# Substitutions in a nanobody against a TonB C-terminal domain-containing protein

The starting design is a nanobody (VHH) modelled against a bacterial TonB C-terminal domain-containing protein. It sits mainly on the target's strands and an adjoining loop, and also reaches a helix.

Target sequence: MFDGRGGLNTLPQKLRQFLLDQPETTEDLHVVSVILKDGRVFEDVAISHCSLVAAVRGHPHVPFDAKDIAELRVTHRRWGFGQQAKPS

Starting nanobody: QVQLQESGGGLVQPGGSLRLSCAASGFTGEIILMYWVRQAPEKGLEWVSTITWSEGDTYYKDSVKGRFTVSRDNAKNTLYLQMNSLKPEDAAQYYCATLIFDGGIHLYRGQGTQVTVSS

Predicted structure:
């Protein structure tokens, strides 16, 4: 989950609170659309434990900083969890 | 048919003020947020300010903080930008944009309104 800069990509408190009230897509995971403060949209984003931006479908690294997120929409759209980080 | 109609642009002197409006109509679903972008001649689009629709949280590009105020009227589906202390660097075509959720997320952008700051 590190992008090589030494920091975790974790949600601000407001967005974590939002997810705590939403049903999980699977154990400890929400699949969401992410809307950034500047209007960019990323679909099929996995959020772990209501906090960590874990994966974005089709991206080898998360292409945004969680601090730049303005809104989330929970979609529950699964895309083969672990395509980039398969459990073993 | 989604329509975004910007208005309020014009010519002002440095230090002057303008108020931009953008009325949204013809949509179904939920407005997630609305925002302003601008484009000066021979430059790319530059994000200016955003307001989230339900909660009214506001965000600004650093160079406009303290001078610009974004707001909305949920009943009228209208976005506003109060621009104070205008500088020549603020001269641009200003576009209103919205993200709407109706099972997917869709981006719409208006035709823009021109802001000119005479030196």

Every structure and every effect on binding described here is computed, with nothing measured in the laboratory. Residues are numbered sequentially along each chain, without an antibody numbering scheme.

The nanobody's I32 and L33 in CDR1, with L99 and I105 in CDR3, gather around target I35. The CDR3 pair also covers target V41, while nanobody Y35 lies against target G39. Nanobody W47 in the framework and Y59 in CDR2 rest on target K37, whose backbone forms hydrogen bonds with nanobody W47 and T50. Salt bridges join nanobody E30 to target R73, and nanobody E55 and D57 to target K14.

Each candidate carries substitutions in the nanobody and is compared with its parent, the best design up to that point.

## Y35F and L107Q

The candidate with Y35F in CDR1 and L107Q in CDR3 outperforms the starting design in silico. F35 lies against target G39 as the tyrosine did, so that contact appears not to need the hydroxyl. Q107 grazes the same glycine, whereas leucine had no lasting contact. Either substitution could account for the gain, and both are carried forward.

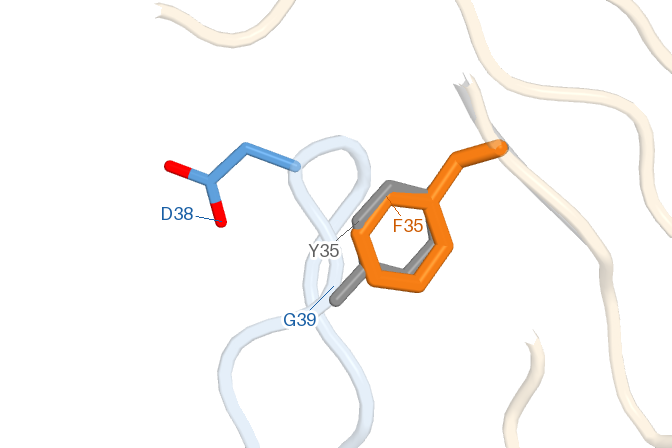
Y35F beside target D38 and G39, with the old side chain in gray, the new one in orange and target residues in blue. In every panel, a dashed line is a polar contact in that particular model; the text goes by what most predictions agree on, which may be fewer bonds.

## I105V

I105V in CDR3 is predicted to improve binding. Isoleucine touches target I35 and V41, while valine, one carbon smaller, keeps only V41. A branched hydrocarbon still suits this nonpolar patch, but the contacts do not explain why the smaller one does better. V105 joins the parent.

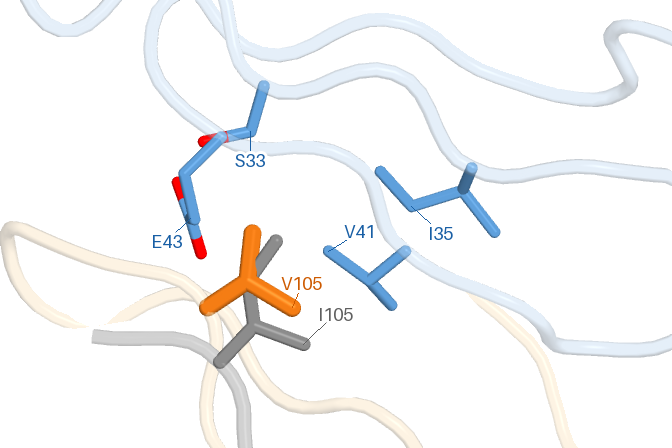
I105V with target S33, I35, V41 and E43.

## E30T

With E30T in CDR1, the candidate comes out far behind in the prediction. Glutamate forms a salt bridge with target R73, whereas the shorter, neutral threonine finds no stable partner. Because the substitution stands alone, it suggests that this charge pair matters greatly. The parent keeps E30.

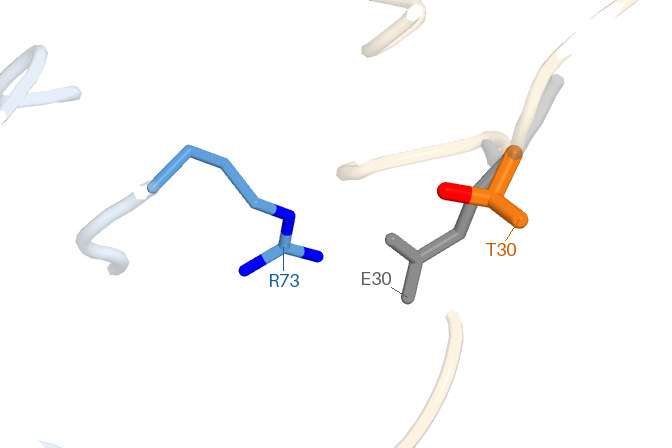
E30T beside target R73.

## L33F and T50D

Combining L33F in CDR1 with T50D in CDR2 is predicted to impair binding severely. In the parent, L33 rests on target I35 and T50 hydrogen-bonds to the backbone of target K37. The candidate cannot be placed reliably, so its contacts are unknown. A crowded ring or a partly buried charge could be responsible, and neither substitution is kept.

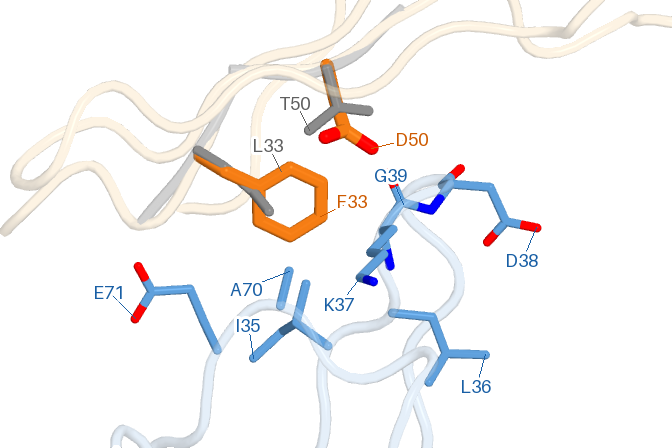
L33F and T50D laid onto the parent's pose, near target I35, K37 and E71.

## T50E and F101W

T50E in CDR2 with F101W in CDR3 underperforms by a wide margin in silico and is set aside. The parent's T50 bonds to the backbone of target K37, and its F101 leans on target R73. No dependable arrangement emerges for the candidate. Both acids tried at position 50 accompany large losses, perhaps because they lack threonine's hydrogen-bond donor, but neither is tested alone.

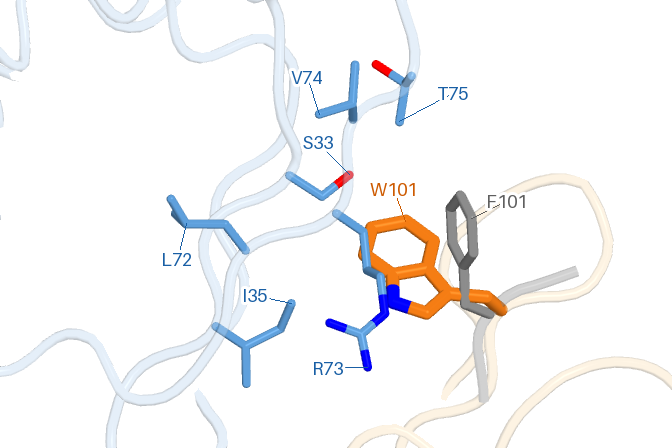
F101W laid onto the parent's pose, near target I35, R73 and T75.

## E55S and L99K

The pair E55S in CDR2 and L99K in CDR3 comes out behind in the prediction. S55 hydrogen-bonds to target K14, which glutamate lay against. K99 keeps target G39 and V41 and bonds to the glycine's backbone, but loses target I35, which nanobody V105 now touches. The new hydrogen bonds may not repay removing an acid near a lysine and putting a charge on a nonpolar patch. The parent stands.

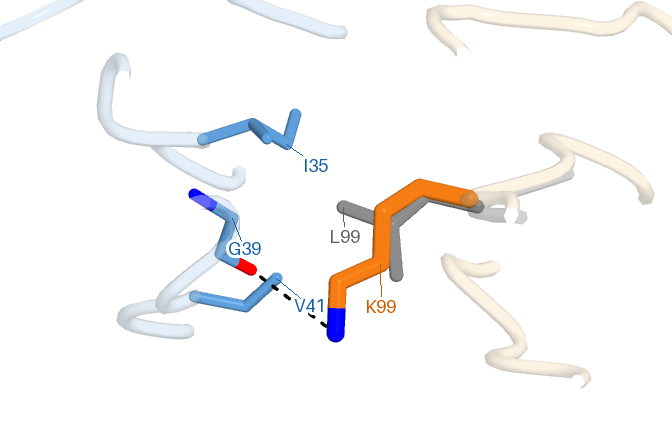
L99K with target I35, G39 and V41.

## T52S and E55G

T52S and E55G, both in CDR2, are predicted to impair binding greatly. T52 only brushes target A70 and E71, and serine retains the light touch on E71. Glycine at 55 gives up the contact with target K14. That loss, or a more flexible loop, is a plausible cause, although the serine may contribute. Both are dropped.

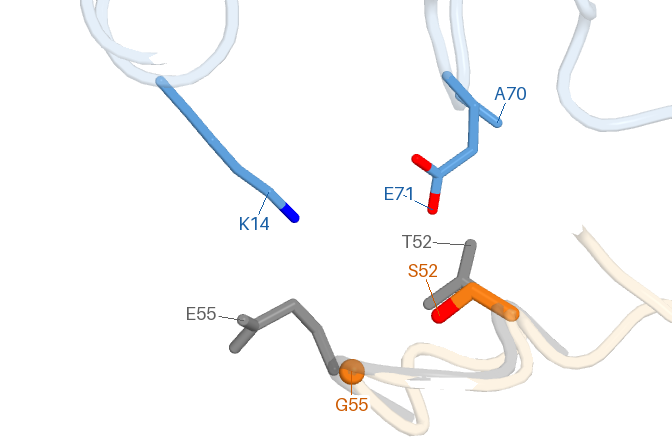
T52S and E55G with target K14, A70 and E71.

## F35H and E55D

A candidate carrying F35H in CDR1 and E55D in CDR2 falls far behind in the prediction. Histidine only skims target G39, where phenylalanine sat snugly, while D55 turns the contact with target K14 into a salt bridge. The smaller, more polar ring may cost more than the bridge returns. The parent is unchanged.

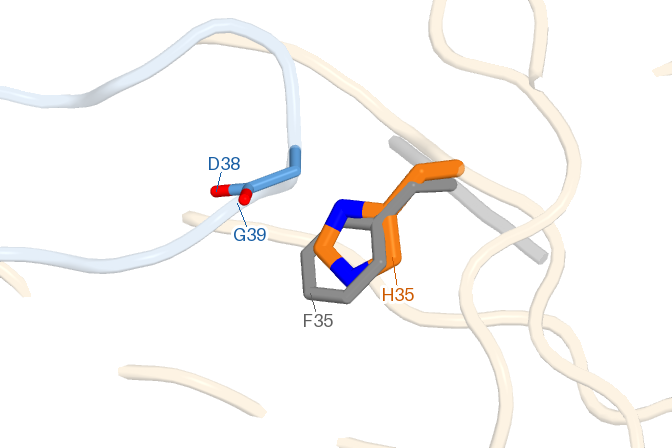
F35H beside target D38 and G39.

## Y59Q

Y59Q in CDR2 strongly underperforms in silico. Tyrosine lies along target K37, and with glutamine the complex has no trustworthy geometry. An aromatic ring offers a broad face to the hydrocarbon stem of a lysine, which a flexible amide probably cannot match. Y59 stays.

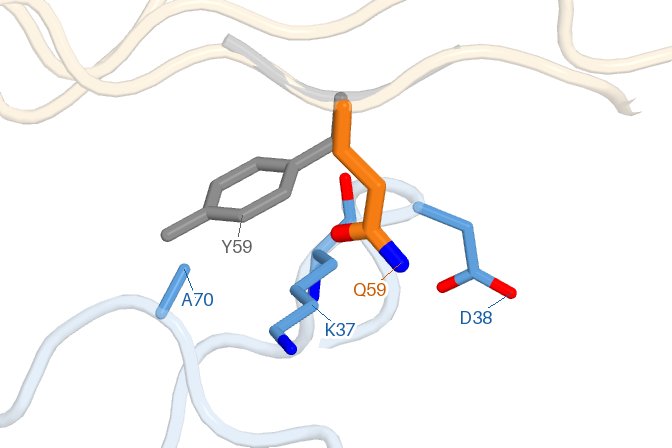
Y59Q laid onto the parent's pose, with target K37, D38 and A70.

## L33S and V105R

Together, L33S in CDR1 and V105R in CDR3 come out far behind in the prediction and are discarded. The parent's L33 and V105 cover target I35 and V41 respectively, while the candidate's placement is uncertain. A small polar residue and a long charged one both seem poor partners for these hydrophobic side chains, though their effects cannot be separated.

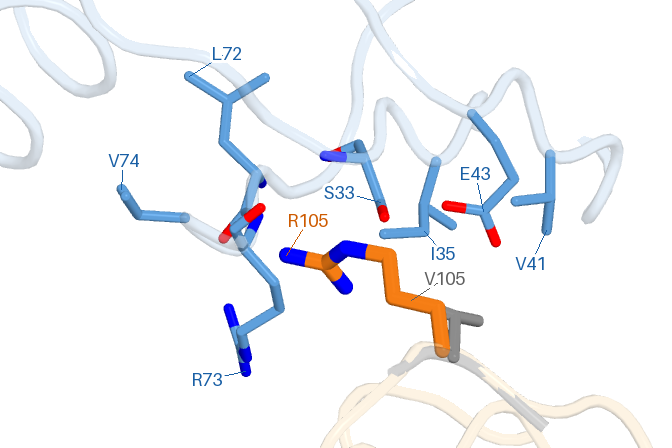
V105R laid onto the parent's pose, near target I35, V41, E43 and R73.

## I32Y and E55Q

I32Y in CDR1 with E55Q in CDR2 is predicted to impair binding sharply. In the parent, I32 fits against target I35, E71 and R73, and E55 meets target K14. The candidate yields no reliable contacts to compare. Tyrosine may be too bulky, and glutamine removes a negative charge near the lysine. Neither is retained.

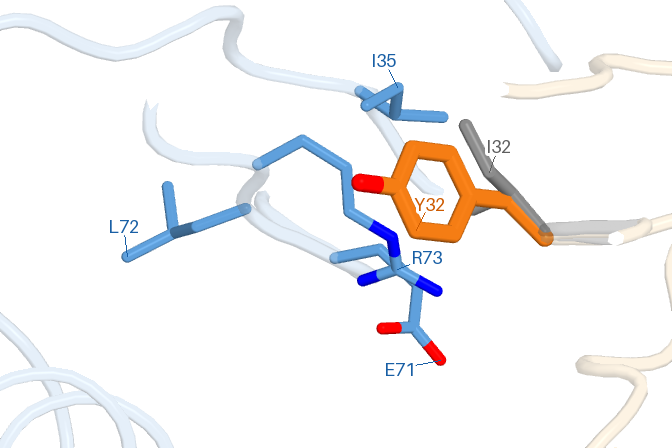
I32Y laid onto the parent's pose, near target I35, E71 and R73.

## E55D and H106K

With E55D in CDR2 and H106K in CDR3, the candidate comes out ahead in the prediction and becomes the parent. Aspartate forms a salt bridge with target K14, where glutamate simply rested against it. Position 106 has no persistent target contact before or after. The bridge is the visible explanation, though an indirect effect of K106 remains possible. The result also suggests that F35H was the liability when paired with E55D earlier.

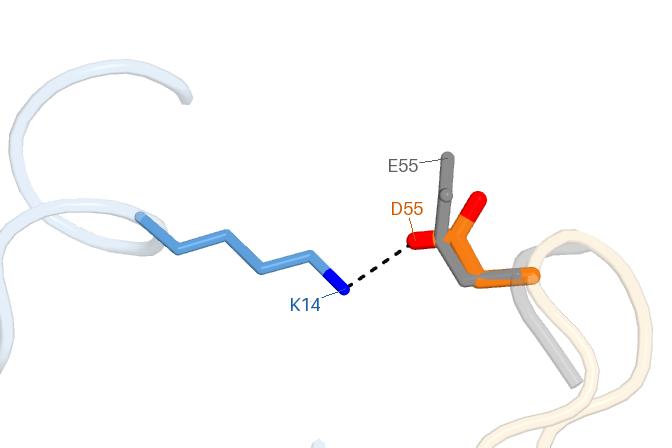
E55D beside target K14.

## I32L

I32L in CDR1 underperforms the new parent in silico. Leucine keeps target I35 and R73 but loses E71. Elsewhere, nanobody V105 gains a contact with target I35 and a backbone hydrogen bond to target E43, without making up the difference. Since leucine and isoleucine are isomers, the position of the branch appears to matter. I32 remains.

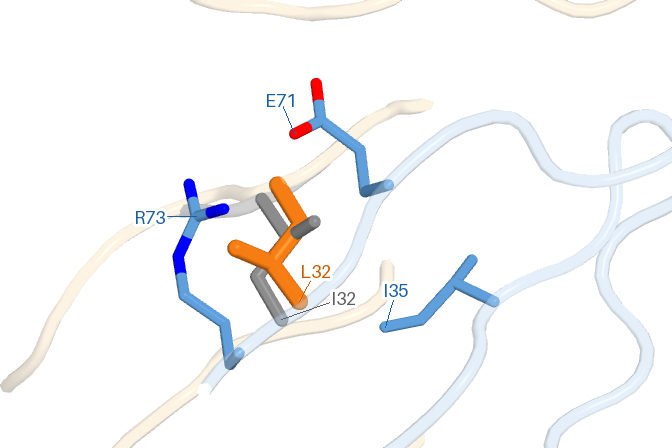
I32L with target I35, E71 and R73.

## I32F and L99E

Pairing I32F in CDR1 with L99E in CDR3 leaves the candidate far behind in the prediction. F32 holds target I35 and R73 but loses E71, while E99 touches target I35, G39 and V41 just as leucine did. Nanobody V105 again picks up target I35 and E43, and nanobody Q107 hydrogen-bonds to the backbone of target G39. Added contacts may count for little if a charge sits on a nonpolar surface or a ring fits poorly. Neither substitution goes forward.

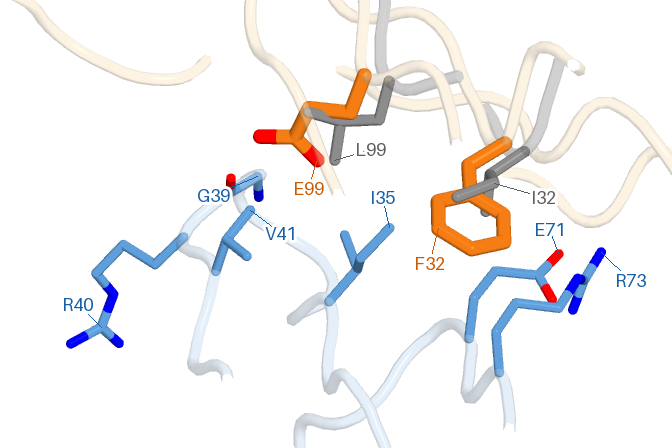
L99E and I32F near target I35, G39, V41, E71 and R73.

## L33W

On its own, L33W in CDR1 is predicted to impair binding heavily, so leucine stays. L33 nestles against target I35, whereas the tryptophan candidate has no well-defined position on the target. The large ring probably does not fit. The earlier losses with phenylalanine and serine, although in paired substitutions, are consistent with a need for a medium-sized hydrophobic residue.

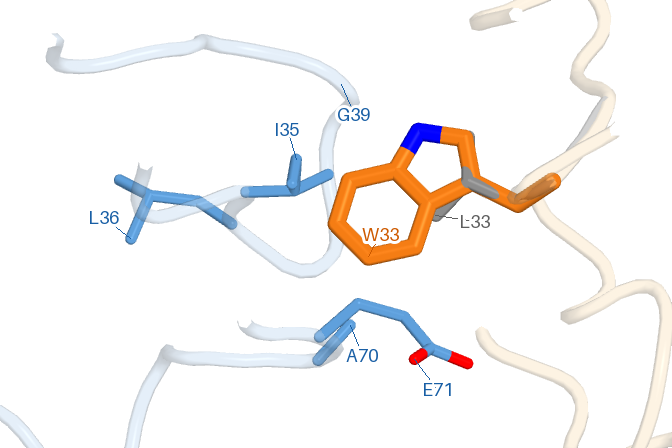
L33W laid onto the parent's pose, near target I35, G39 and E71.

## D55P and Y59V

D55P and Y59V, both in CDR2, greatly underperform in silico and are left behind. They replace the acid that bridges to target K14 and the ring that lies on target K37, and the resulting complex is too uncertain to interpret. Proline may also distort the loop. Valine, like glutamine before it, lacks tyrosine's flat surface.

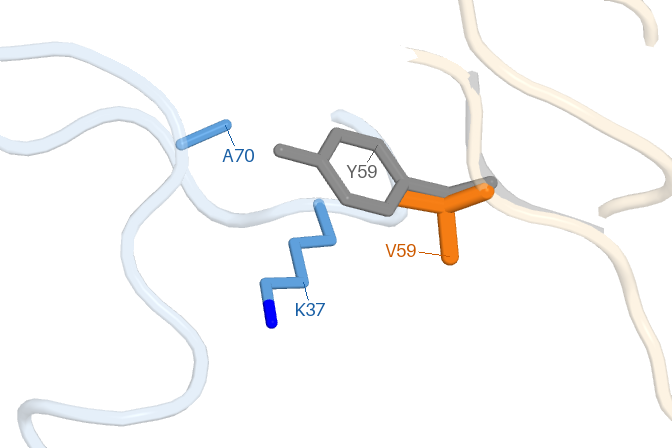
Y59V laid onto the parent's pose, with target K37 and A70.

## I32D

I32D in CDR1 ends up far behind the parent in the prediction and is not adopted. Isoleucine contacts target I35, E71 and R73, but no credible placement is found with aspartate. Although an acid might pair with the arginine, it would also face a hydrophobic residue and another acid, which probably makes it a poor match.

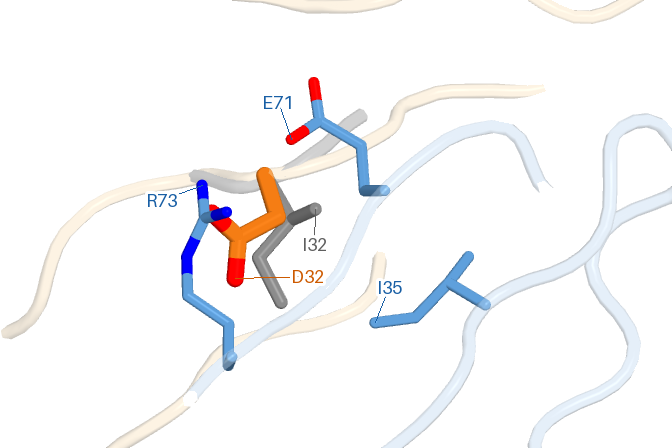
I32D laid onto the parent's pose, with target I35, E71 and R73.

## The final design and what the target favors

The best design carries Y35F, E55D, I105V, H106K and L107Q. It far outperforms the starting nanobody in silico, and its interface is predicted with moderate confidence.

Final nanobody: QVQLQESGGGLVQPGGSLRLSCAASGFTGEIILMFWVRQAPEKGLEWVSTITWSDGDTYYKDSVKGRFTVSRDNAKNTLYLQMNSLKPEDAAQYYCATLIFDGGVKQYRGQGTQVTVSS

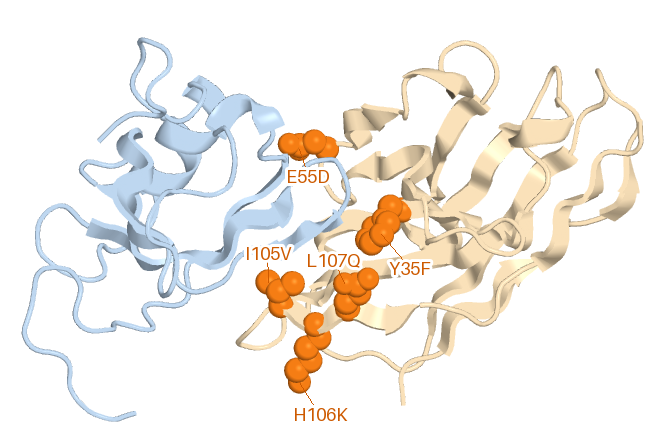
The whole final complex, with the target in pale blue, the nanobody in pale orange and the side chains that differ from the start as orange spheres.

The predictions favor aliphatic side chains of modest size over target I35 and V41, supplied by the nanobody's I32, L33, L99 and V105. Shape appears to count alongside hydrophobicity, since isoleucine does better than leucine at 32 and valine better than isoleucine at 105.

Around this patch, the favored design places aromatic rings, with F35 on target G39, W47 on target K37 and D38, Y59 on target K37, and F101 on target R73. Of these, only Y59 is supported by a single substitution. Nanobody T50 provides a small, neutral partner for the backbone of target K37. Acids meet the target's other basic residues at the site, with E30 facing target R73 and both D55 and D57 facing target K14.

The predictions most directly disfavor losing the nanobody's acid at 30 or ring at 59, and placing aspartate at 32 or tryptophan at 33. Paired substitutions add more tentative warnings against rings at 32, histidine at 35, acids at 50, uncharged residues at 55, and charges at 99 or 105, even where new hydrogen bonds appear.